Student: The target is N-(5'-phosphoribosyl)anthranilate isomerase from Pseudomonadota.

Target sequence: MNIFIKICGITNPSDAKASLEYRADALGFIQTKKSKRFVSLETLNEIKREVGNNFLSVPVFVNPDRNQVLDFLNIFPNSIIQFHGDEEEDFCLSFKKPFIKALNVTNQKELLRDLNNFKKSHAYLLDSGDSENRGGTGETFDWKLIPKELSDKIIVAGGLNSNNINNLLDDYIPYGIDVSSGVESIIGVKDHKKIKNFIKTVRSYE

Starting minibinder sequence: MERLLRYLLSLPMLELMRLWYAFRQYKAGDEQAKRDLEEIARKNGVSPEEAVEVMKAVFKENFNGFSDDD

Folding the sequences together gives this model.
Amino acid sequence: MNIFIKICGITNPSDAKASLEYRADALGFIQTKKSKRFVSLETLNEIKREVGNNFLSVPVFVNPDRNQVLDFLNIFPNSIIQFHGDEEEDFCLSFKKPFIKALNVTNQKELLRDLNNFKKSHAYLLDSGDSENRGGTGETFDWKLIPKELSDKIIVAGGLNSNNINNLLDDYIPYGIDVSSGVESIIGVKDHKKIKNFIKTVRSYE
Amino acid sequence: MERLLRYLLSLPMLELMRLWYAFRQYKAGDEQAKRDLEEIARKNGVSPEEAVEVMKAVFKENFNGFSDDD
């Protein structure tokens, strides 16, 4: 299989459909109301009606309660859950679903400690230092920081777009990549041409 | 069938789920999913239909309760 591509921050059926037509591998749905890319359960049902459920759905939570997670799973039961907060591993495991733990990469020592705290995570989404601002000023994630045994579980995120993705992929081929704002026309609305171009660029490395 | 099972059990979980949705897309008539499925099945000496059945069994074993809708 080629590089795993997740399009995150899907808020409407048109953007979901376009992402799947251009062969995104997964769609991310942000489940914190503090995000401008938040998508309601009502809109998720609309997406399901218009696009179906034959795709890999990834709810993105920040310190959720159990009911928030279960409500999403009632709509898309075959999801991989992304935990992007300060959740502990036992909480993540308690849903009996595969999960992605999001981690910030600061240095090798802290990365290895964080990975050790989440050994049972099915994949790791690593931010390249962009959590507080646009992220385009930060370093790309250096694949040398990842223990070789984990390279098949790494999803690189943070400020990726068609203009900088070559810099990452020329240096390191991760298991997967995640893009959100880098393929938008405005916050929370995807630009379908940007999605097409981004995916095309990534696929050229296969 | 044993070769395919060993292959699937060696995969990262995310990759295993990608294969599952590719087979579902194949059933819905997606031509790229068909090519991907046929290549995996050929490399492991099974039919596409057999690959789907082995995949379902692997998901059921690895995700207790995960395949209730299958």

All structures and binding effects here are predicted, not measured.

The first trial combines P12Y, in a binder loop, with M17W, in helix 2. What happens?

Tutor: Predicted affinity decreases. In the starting binder, Pro12 only grazes target Asp152, while Met17 rests against target Ile80 and Pro98. The edited binder cannot be placed reliably, so there are no new contacts to compare. A rigid tryptophan may not fit where flexible methionine does, or the loop may need its proline. The starting design remains our baseline.

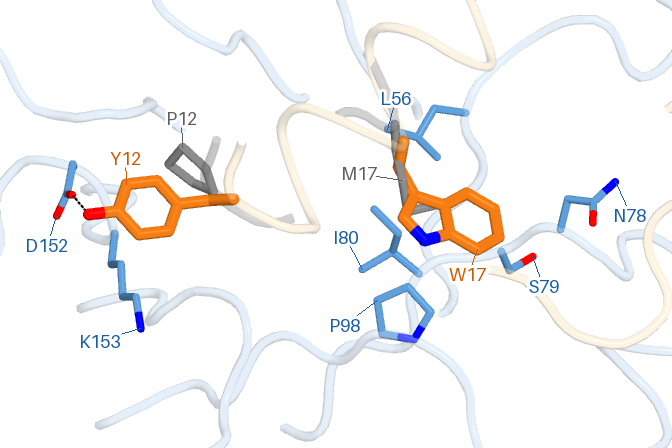
P12Y and M17W, with old side chains in gray, new ones in orange and target residues, including Ile80, Pro98 and Asp152, in blue. The close-ups each come from a single predicted structure, whose polar contacts are dashed; the text goes by what most predictions agree on, which may be fewer bonds.

Student: What does R18A do in helix 2?

Tutor: Computed binding goes down sharply. Binder Arg18 lies against target Met1 and Phe4, hydrogen-bonds to Asn2, including its backbone, and forms a salt bridge with Asp25. With alanine, no dependable bound structure emerges. A methyl group has neither the reach nor the charge for those interactions, which suggests that arginine is an anchor.

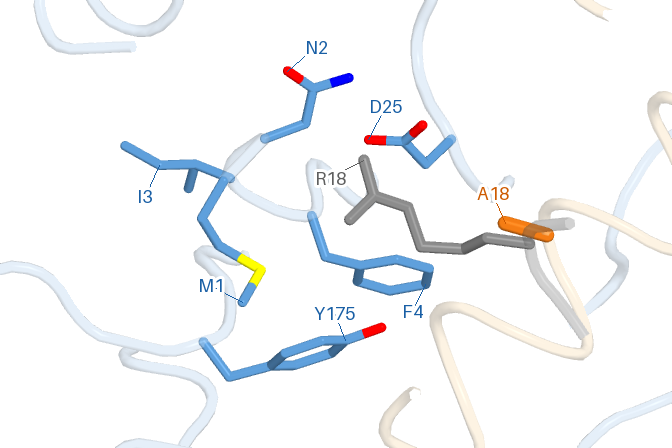
R18A beside target Met1, Asn2, Phe4 and Asp25.

Student: How about E15D in helix 2, together with N64E in a loop near the binder's C-terminus?

Tutor: Predicted affinity increases, and both edits enter the baseline. Binder Asp15, though shorter than glutamate, still touches target Met1 and Tyr175 and hydrogen-bonds to that tyrosine. Binder Asn64 has no lasting contact, whereas Glu64 forms a salt bridge with target Lys97 and uses its backbone to hydrogen-bond to target Asn78. That attachment could explain the gain, but neither edit is tried alone.

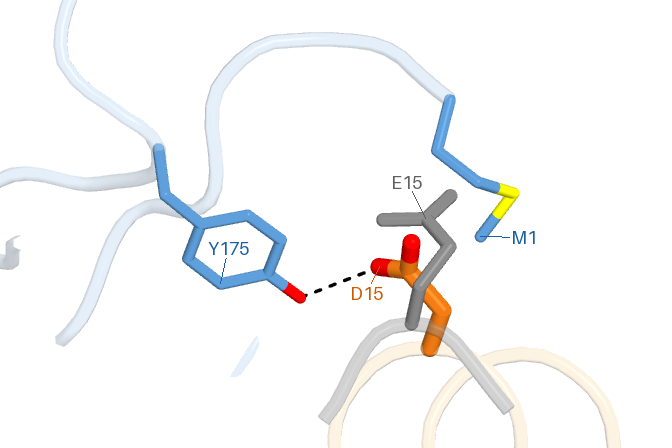
E15D beside target Met1 and Tyr175.

Student: W20Y exchanges one aromatic residue for another in helix 2. Does it matter?

Tutor: It is predicted to boost binding greatly, so Tyr20 joins the baseline. Binder Trp20 leans on target Asn78, which the smaller tyrosine only brushes. Elsewhere, binder Glu64 gains contact with target Pro77. Removing bulk may let that binder loop settle against the target, although these modest changes do not fully explain so large a gain.

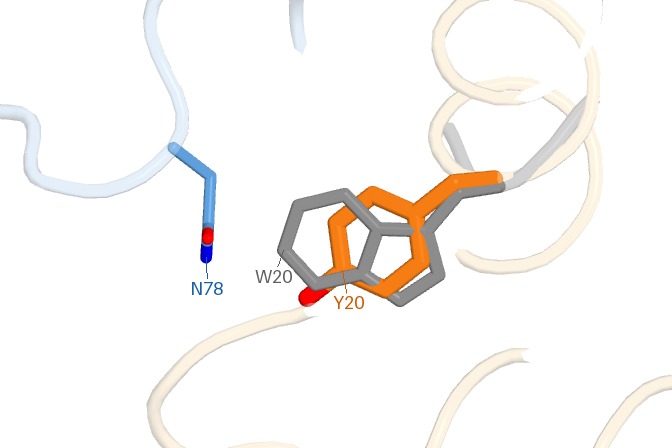
W20Y beside target Asn78.

Student: What follows from Y20I at that same position, paired with the loop edit D30E?

Tutor: Predicted affinity is much lower. Binder Ile20 loses the light touch on target Asn78, and Glu30 lacks the salt bridge that Asp30 makes with target Arg23. Binder Arg24 also loses its hydrogen bonds to target Asn53 and Asn54. Keeping a charge does not guarantee keeping its pairing, though either edit could be behind the drop.

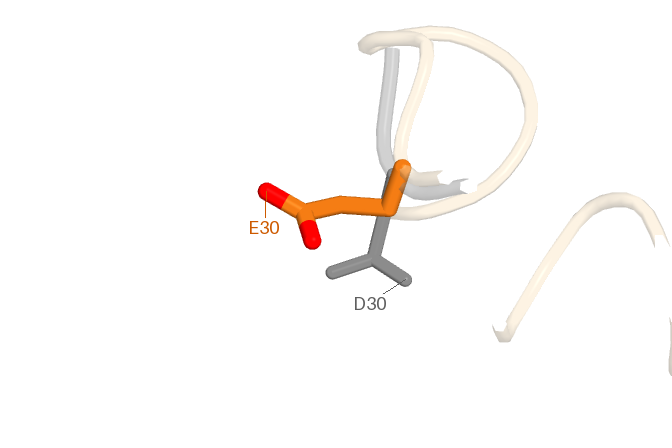
D30E, with the old binder overlaid on the new pose and no target residue near enough to draw.

Student: And Y21W in helix 2, with F63Y in the C-terminal loop?

Tutor: Computed binding goes down a long way. Binder Tyr21 lies against target Asn54, Phe55 and Leu56 and hydrogen-bonds to the backbone of Asn78. Tryptophan touches these residues but lacks that bond. Binder Phe63 contacts target Asn78, while Tyr63 finds no stable partner. Both losses may contribute, and this trial cannot separate them.

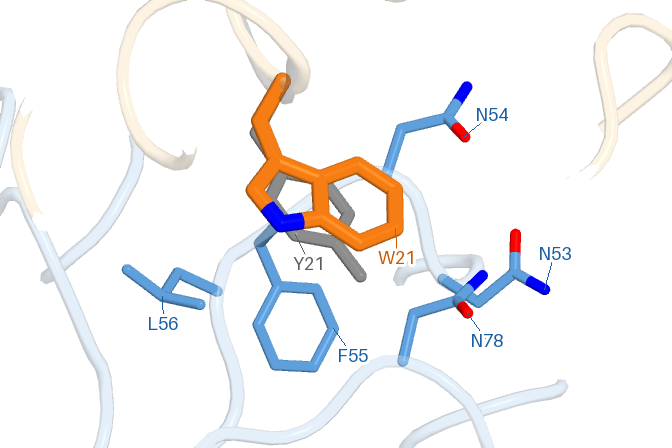
Y21W among target Asn54, Phe55, Leu56 and Asn78.

Student: What does Y21R do by itself?

Tutor: It is predicted to diminish binding. Binder Arg21 still touches target Asn54 and Phe55 and hydrogen-bonds to the backbones of target Ala24 and Asn54. However, it gives up tyrosine's contact with Leu56 and bond to Asn78, and binder Asp30 loses its salt bridge. The new bonds apparently cannot make up for these losses.

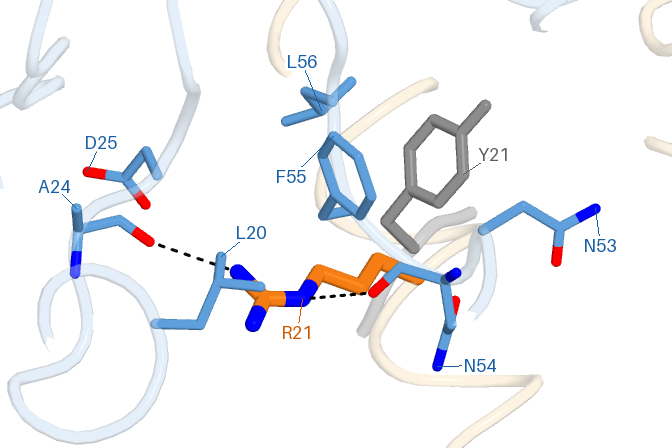
Y21R with target Ala24, Asn54, Phe55 and Leu56.

Student: How does L14Y, also in helix 2, fare?

Tutor: Predicted affinity decreases steeply. Binder Leu14 nestles among target Phe4, Ile80 and Tyr175, a largely hydrophobic patch. The tyrosine variant has no trustworthy placement on the target. Its larger ring may crowd the site, and burying a hydroxyl without a partner could add to the cost.

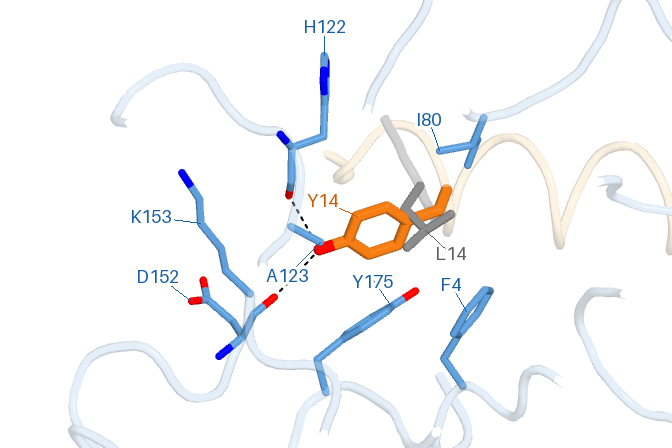
L14Y with target Phe4, Ile80 and Tyr175.

Student: What about M13W, one position earlier?

Tutor: Computed binding goes down. In the baseline, binder Met13 touches target Pro98 and His122. Tryptophan keeps only His122, and binder Glu64 loses contact with target Pro77. A flexible chain probably follows this surface better than a broad, flat ring.

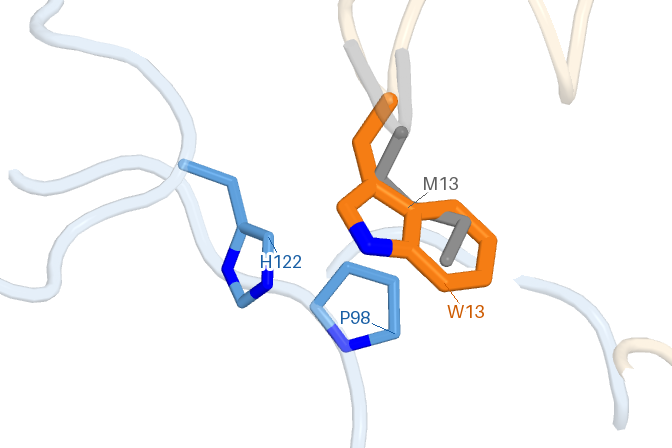
M13W beside target Pro98 and His122.

Student: P48L lies in the binder's helix 4. What is its effect?

Tutor: Predicted affinity is higher, and Leu48 is carried into the baseline. Neither proline nor leucine makes a persistent target contact here, so the contacts do not explain the gain. Leucine generally suits a helix better than proline and might support the binder's fold, but that is an inference.

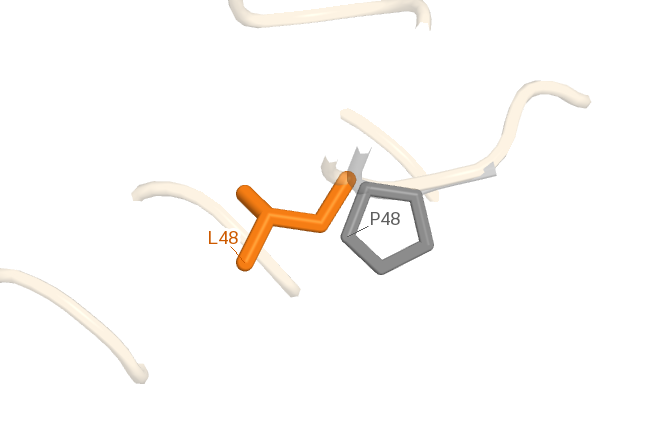
P48L, with no target residue close enough to show.

Student: Back in helix 2, what happens with Y21L?

Tutor: Predicted affinity decreases greatly. Binder Leu21 touches target Phe55, Leu56 and Asn78, but lacks tyrosine's contact with Asn54 and hydrogen bond to the Asn78 backbone. Other contacts shift too: binder Leu14 trades target Phe4 for Ile100 and His122, and binder Asp36 gains a salt bridge with target Arg23. Hydrophobicity alone seems insufficient at position 21, where tyrosine offers both a ring and a hydroxyl.

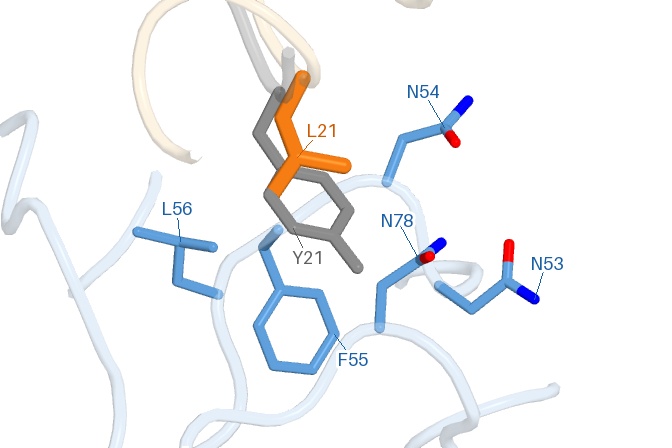
Y21L among target Asn54, Phe55, Leu56 and Asn78.

Student: And if Y21L comes with R18M, about a helical turn away?

Tutor: Computed binding again goes down heavily relative to the baseline, this time with no reliable bound arrangement. Methionine is long, but cannot reproduce binder Arg18's salt bridge to target Asp25 or its hydrogen bonds to target Asn2 and Tyr175. Since Y21L is already very costly alone, the share due to R18M is uncertain.

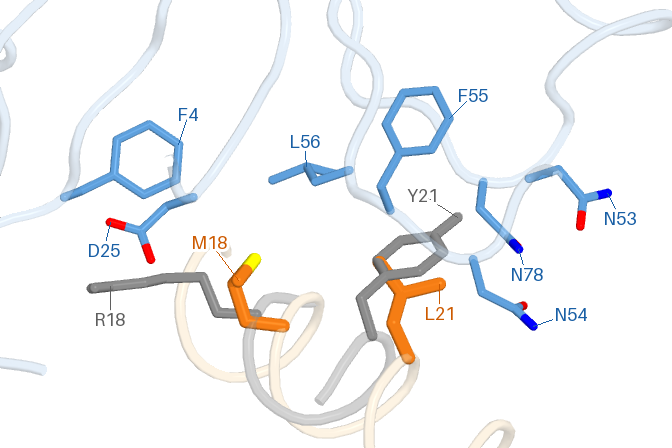
R18M and Y21L with target Phe4, Asp25, Phe55, Leu56 and Asn78.

Student: What comes of R24K, further along helix 2?

Tutor: Predicted affinity is essentially unchanged, and the baseline keeps arginine. Binder Arg24 hydrogen-bonds to target Asn53 and Asn54, while lysine simply rests against Asn54. Those bonds therefore seem to add little, at least when a long, positive side chain remains.

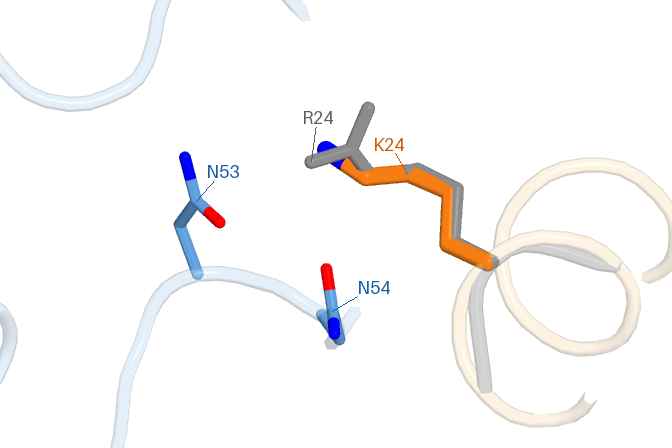
R24K beside target Asn53 and Asn54.

Student: How does the binder respond to D15L in helix 2 plus the loop edit F63Y?

Tutor: The pair is predicted to diminish binding severely. Binder Leu15 still touches target Met1 and Tyr175, but loses aspartate's hydrogen bond to Tyr175. Binder Arg18 loses its own bond to that tyrosine, and binder Leu14 parts from target Phe4. Binder Tyr63 keeps phenylalanine's contact with target Asn78. This hints that polar contacts around Tyr175 matter, though F63Y may also contribute.

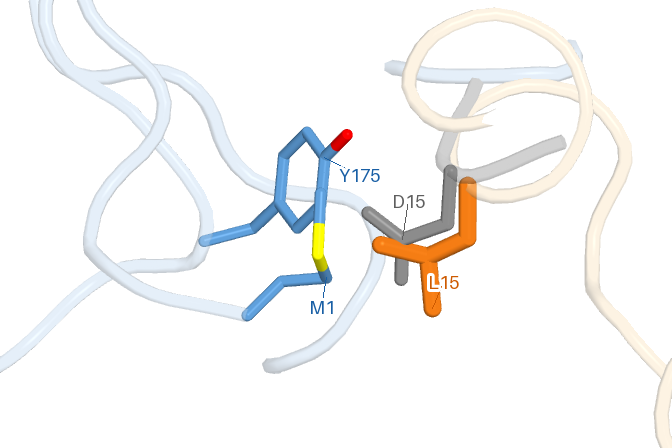
D15L beside target Met1 and Tyr175.

Student: L14F puts a ring without a hydroxyl into helix 2. What is the result?

Tutor: Predicted affinity is far lower. Binder Phe14 keeps leucine's target partners, Phe4, Ile80 and Tyr175, and adds Ile100, His122 and Ala123. Touching more residues evidently need not mean fitting better. Since phenylalanine and tyrosine both fare poorly, ring size or shape is a likelier problem than the hydroxyl alone.

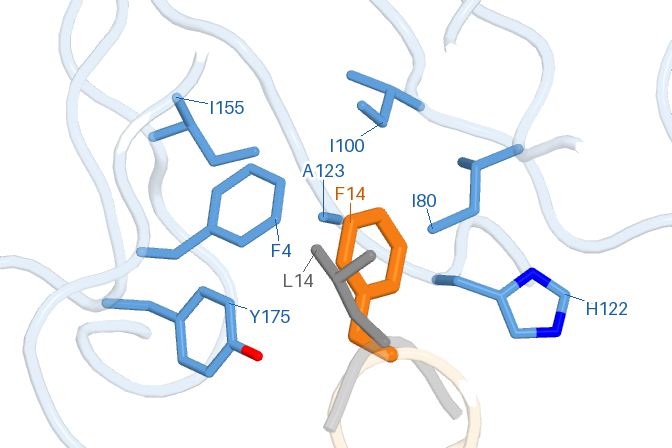
L14F among target Phe4, Ile80, Ile100, His122, Ala123 and Tyr175.

Student: What about D15M on its own?

Tutor: Computed binding goes down. Binder Met15 stays against target Tyr175 but loses aspartate's hydrogen bond to it and contact with target Met1, which binder Leu19 now touches. Glutamate and aspartate both make that bond, while leucine and methionine do not, so this position appears to prefer a good hydrogen-bond acceptor.

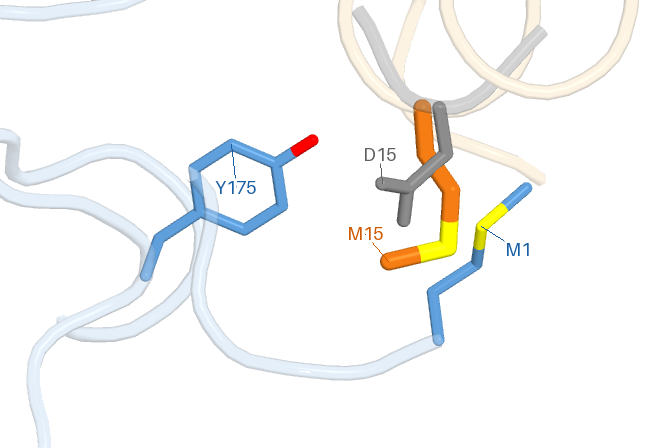
D15M beside target Met1 and Tyr175.

Student: What do the adjacent helix 2 edits Y20R and Y21R do together?

Tutor: Predicted affinity decreases sharply. Binder Arg20 skims target Asn78, much as tyrosine does. Binder Arg21 again bonds to the backbones of target Ala24 and Asn54 while giving up Leu56 and Asn78. Binder Met17 also loses target Ser79, and binder Arg18 its bond to target Tyr175. The drop exceeds that of Y21R alone, suggesting a cost from Y20R, although the two trials have different baselines.

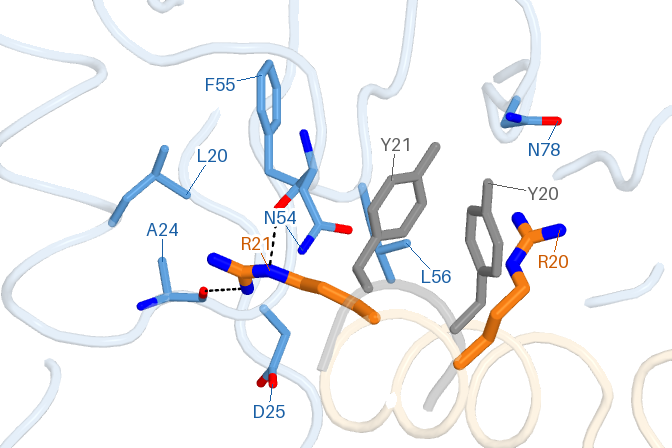
Y20R and Y21R with target Ala24, Asn54, Phe55, Leu56 and Asn78.

Student: Which design comes out best overall?

Tutor: The baseline carrying E15D, W20Y, P48L and N64E. Its predicted affinity is much higher than the starting design's, and its interface is modelled with confidence.

Final sequence: MERLLRYLLSLPMLDLMRLYYAFRQYKAGDEQAKRDLEEIARKNGVSLEEAVEVMKAVFKENFEGFSDDD

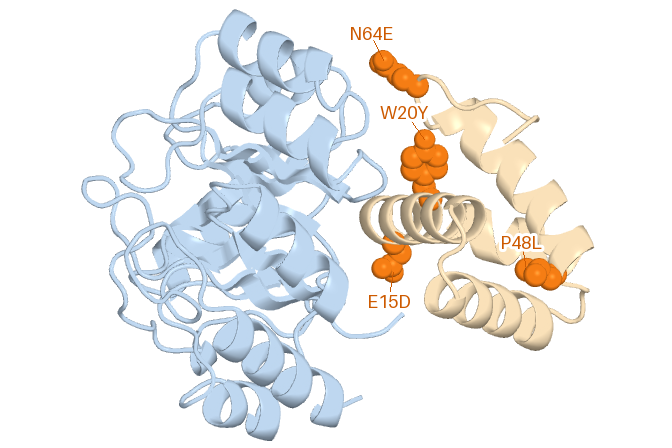
The whole final complex, with the target in pale blue, the binder in pale orange and side chains that differ from the start as orange spheres.

Student: So what does this target want from a binder?

Tutor: The predictions favor an interface carried by the binder's helix 2. Leu14 fits against target Phe4, Ile80 and Tyr175, flanked by flexible methionines at 13 and 17. Arg18 reaches target Asn2, Asp25 and Tyr175, and an acidic residue at 15 also bonds to Tyr175. Binder Tyr21 lies along target Asn54, Phe55 and Leu56 while bonding to the Asn78 backbone.

Around that core, they favor tyrosine over tryptophan at 20 and leucine over proline at 48. Binder Asp30 and Glu64 complement target Arg23 and Lys97, though their support comes from paired edits, and position 24 accepts arginine or lysine. The predictions argue against aromatic rings at 14, tryptophan at 13, nonpolar residues at 15, and giving up Arg18 or Tyr21.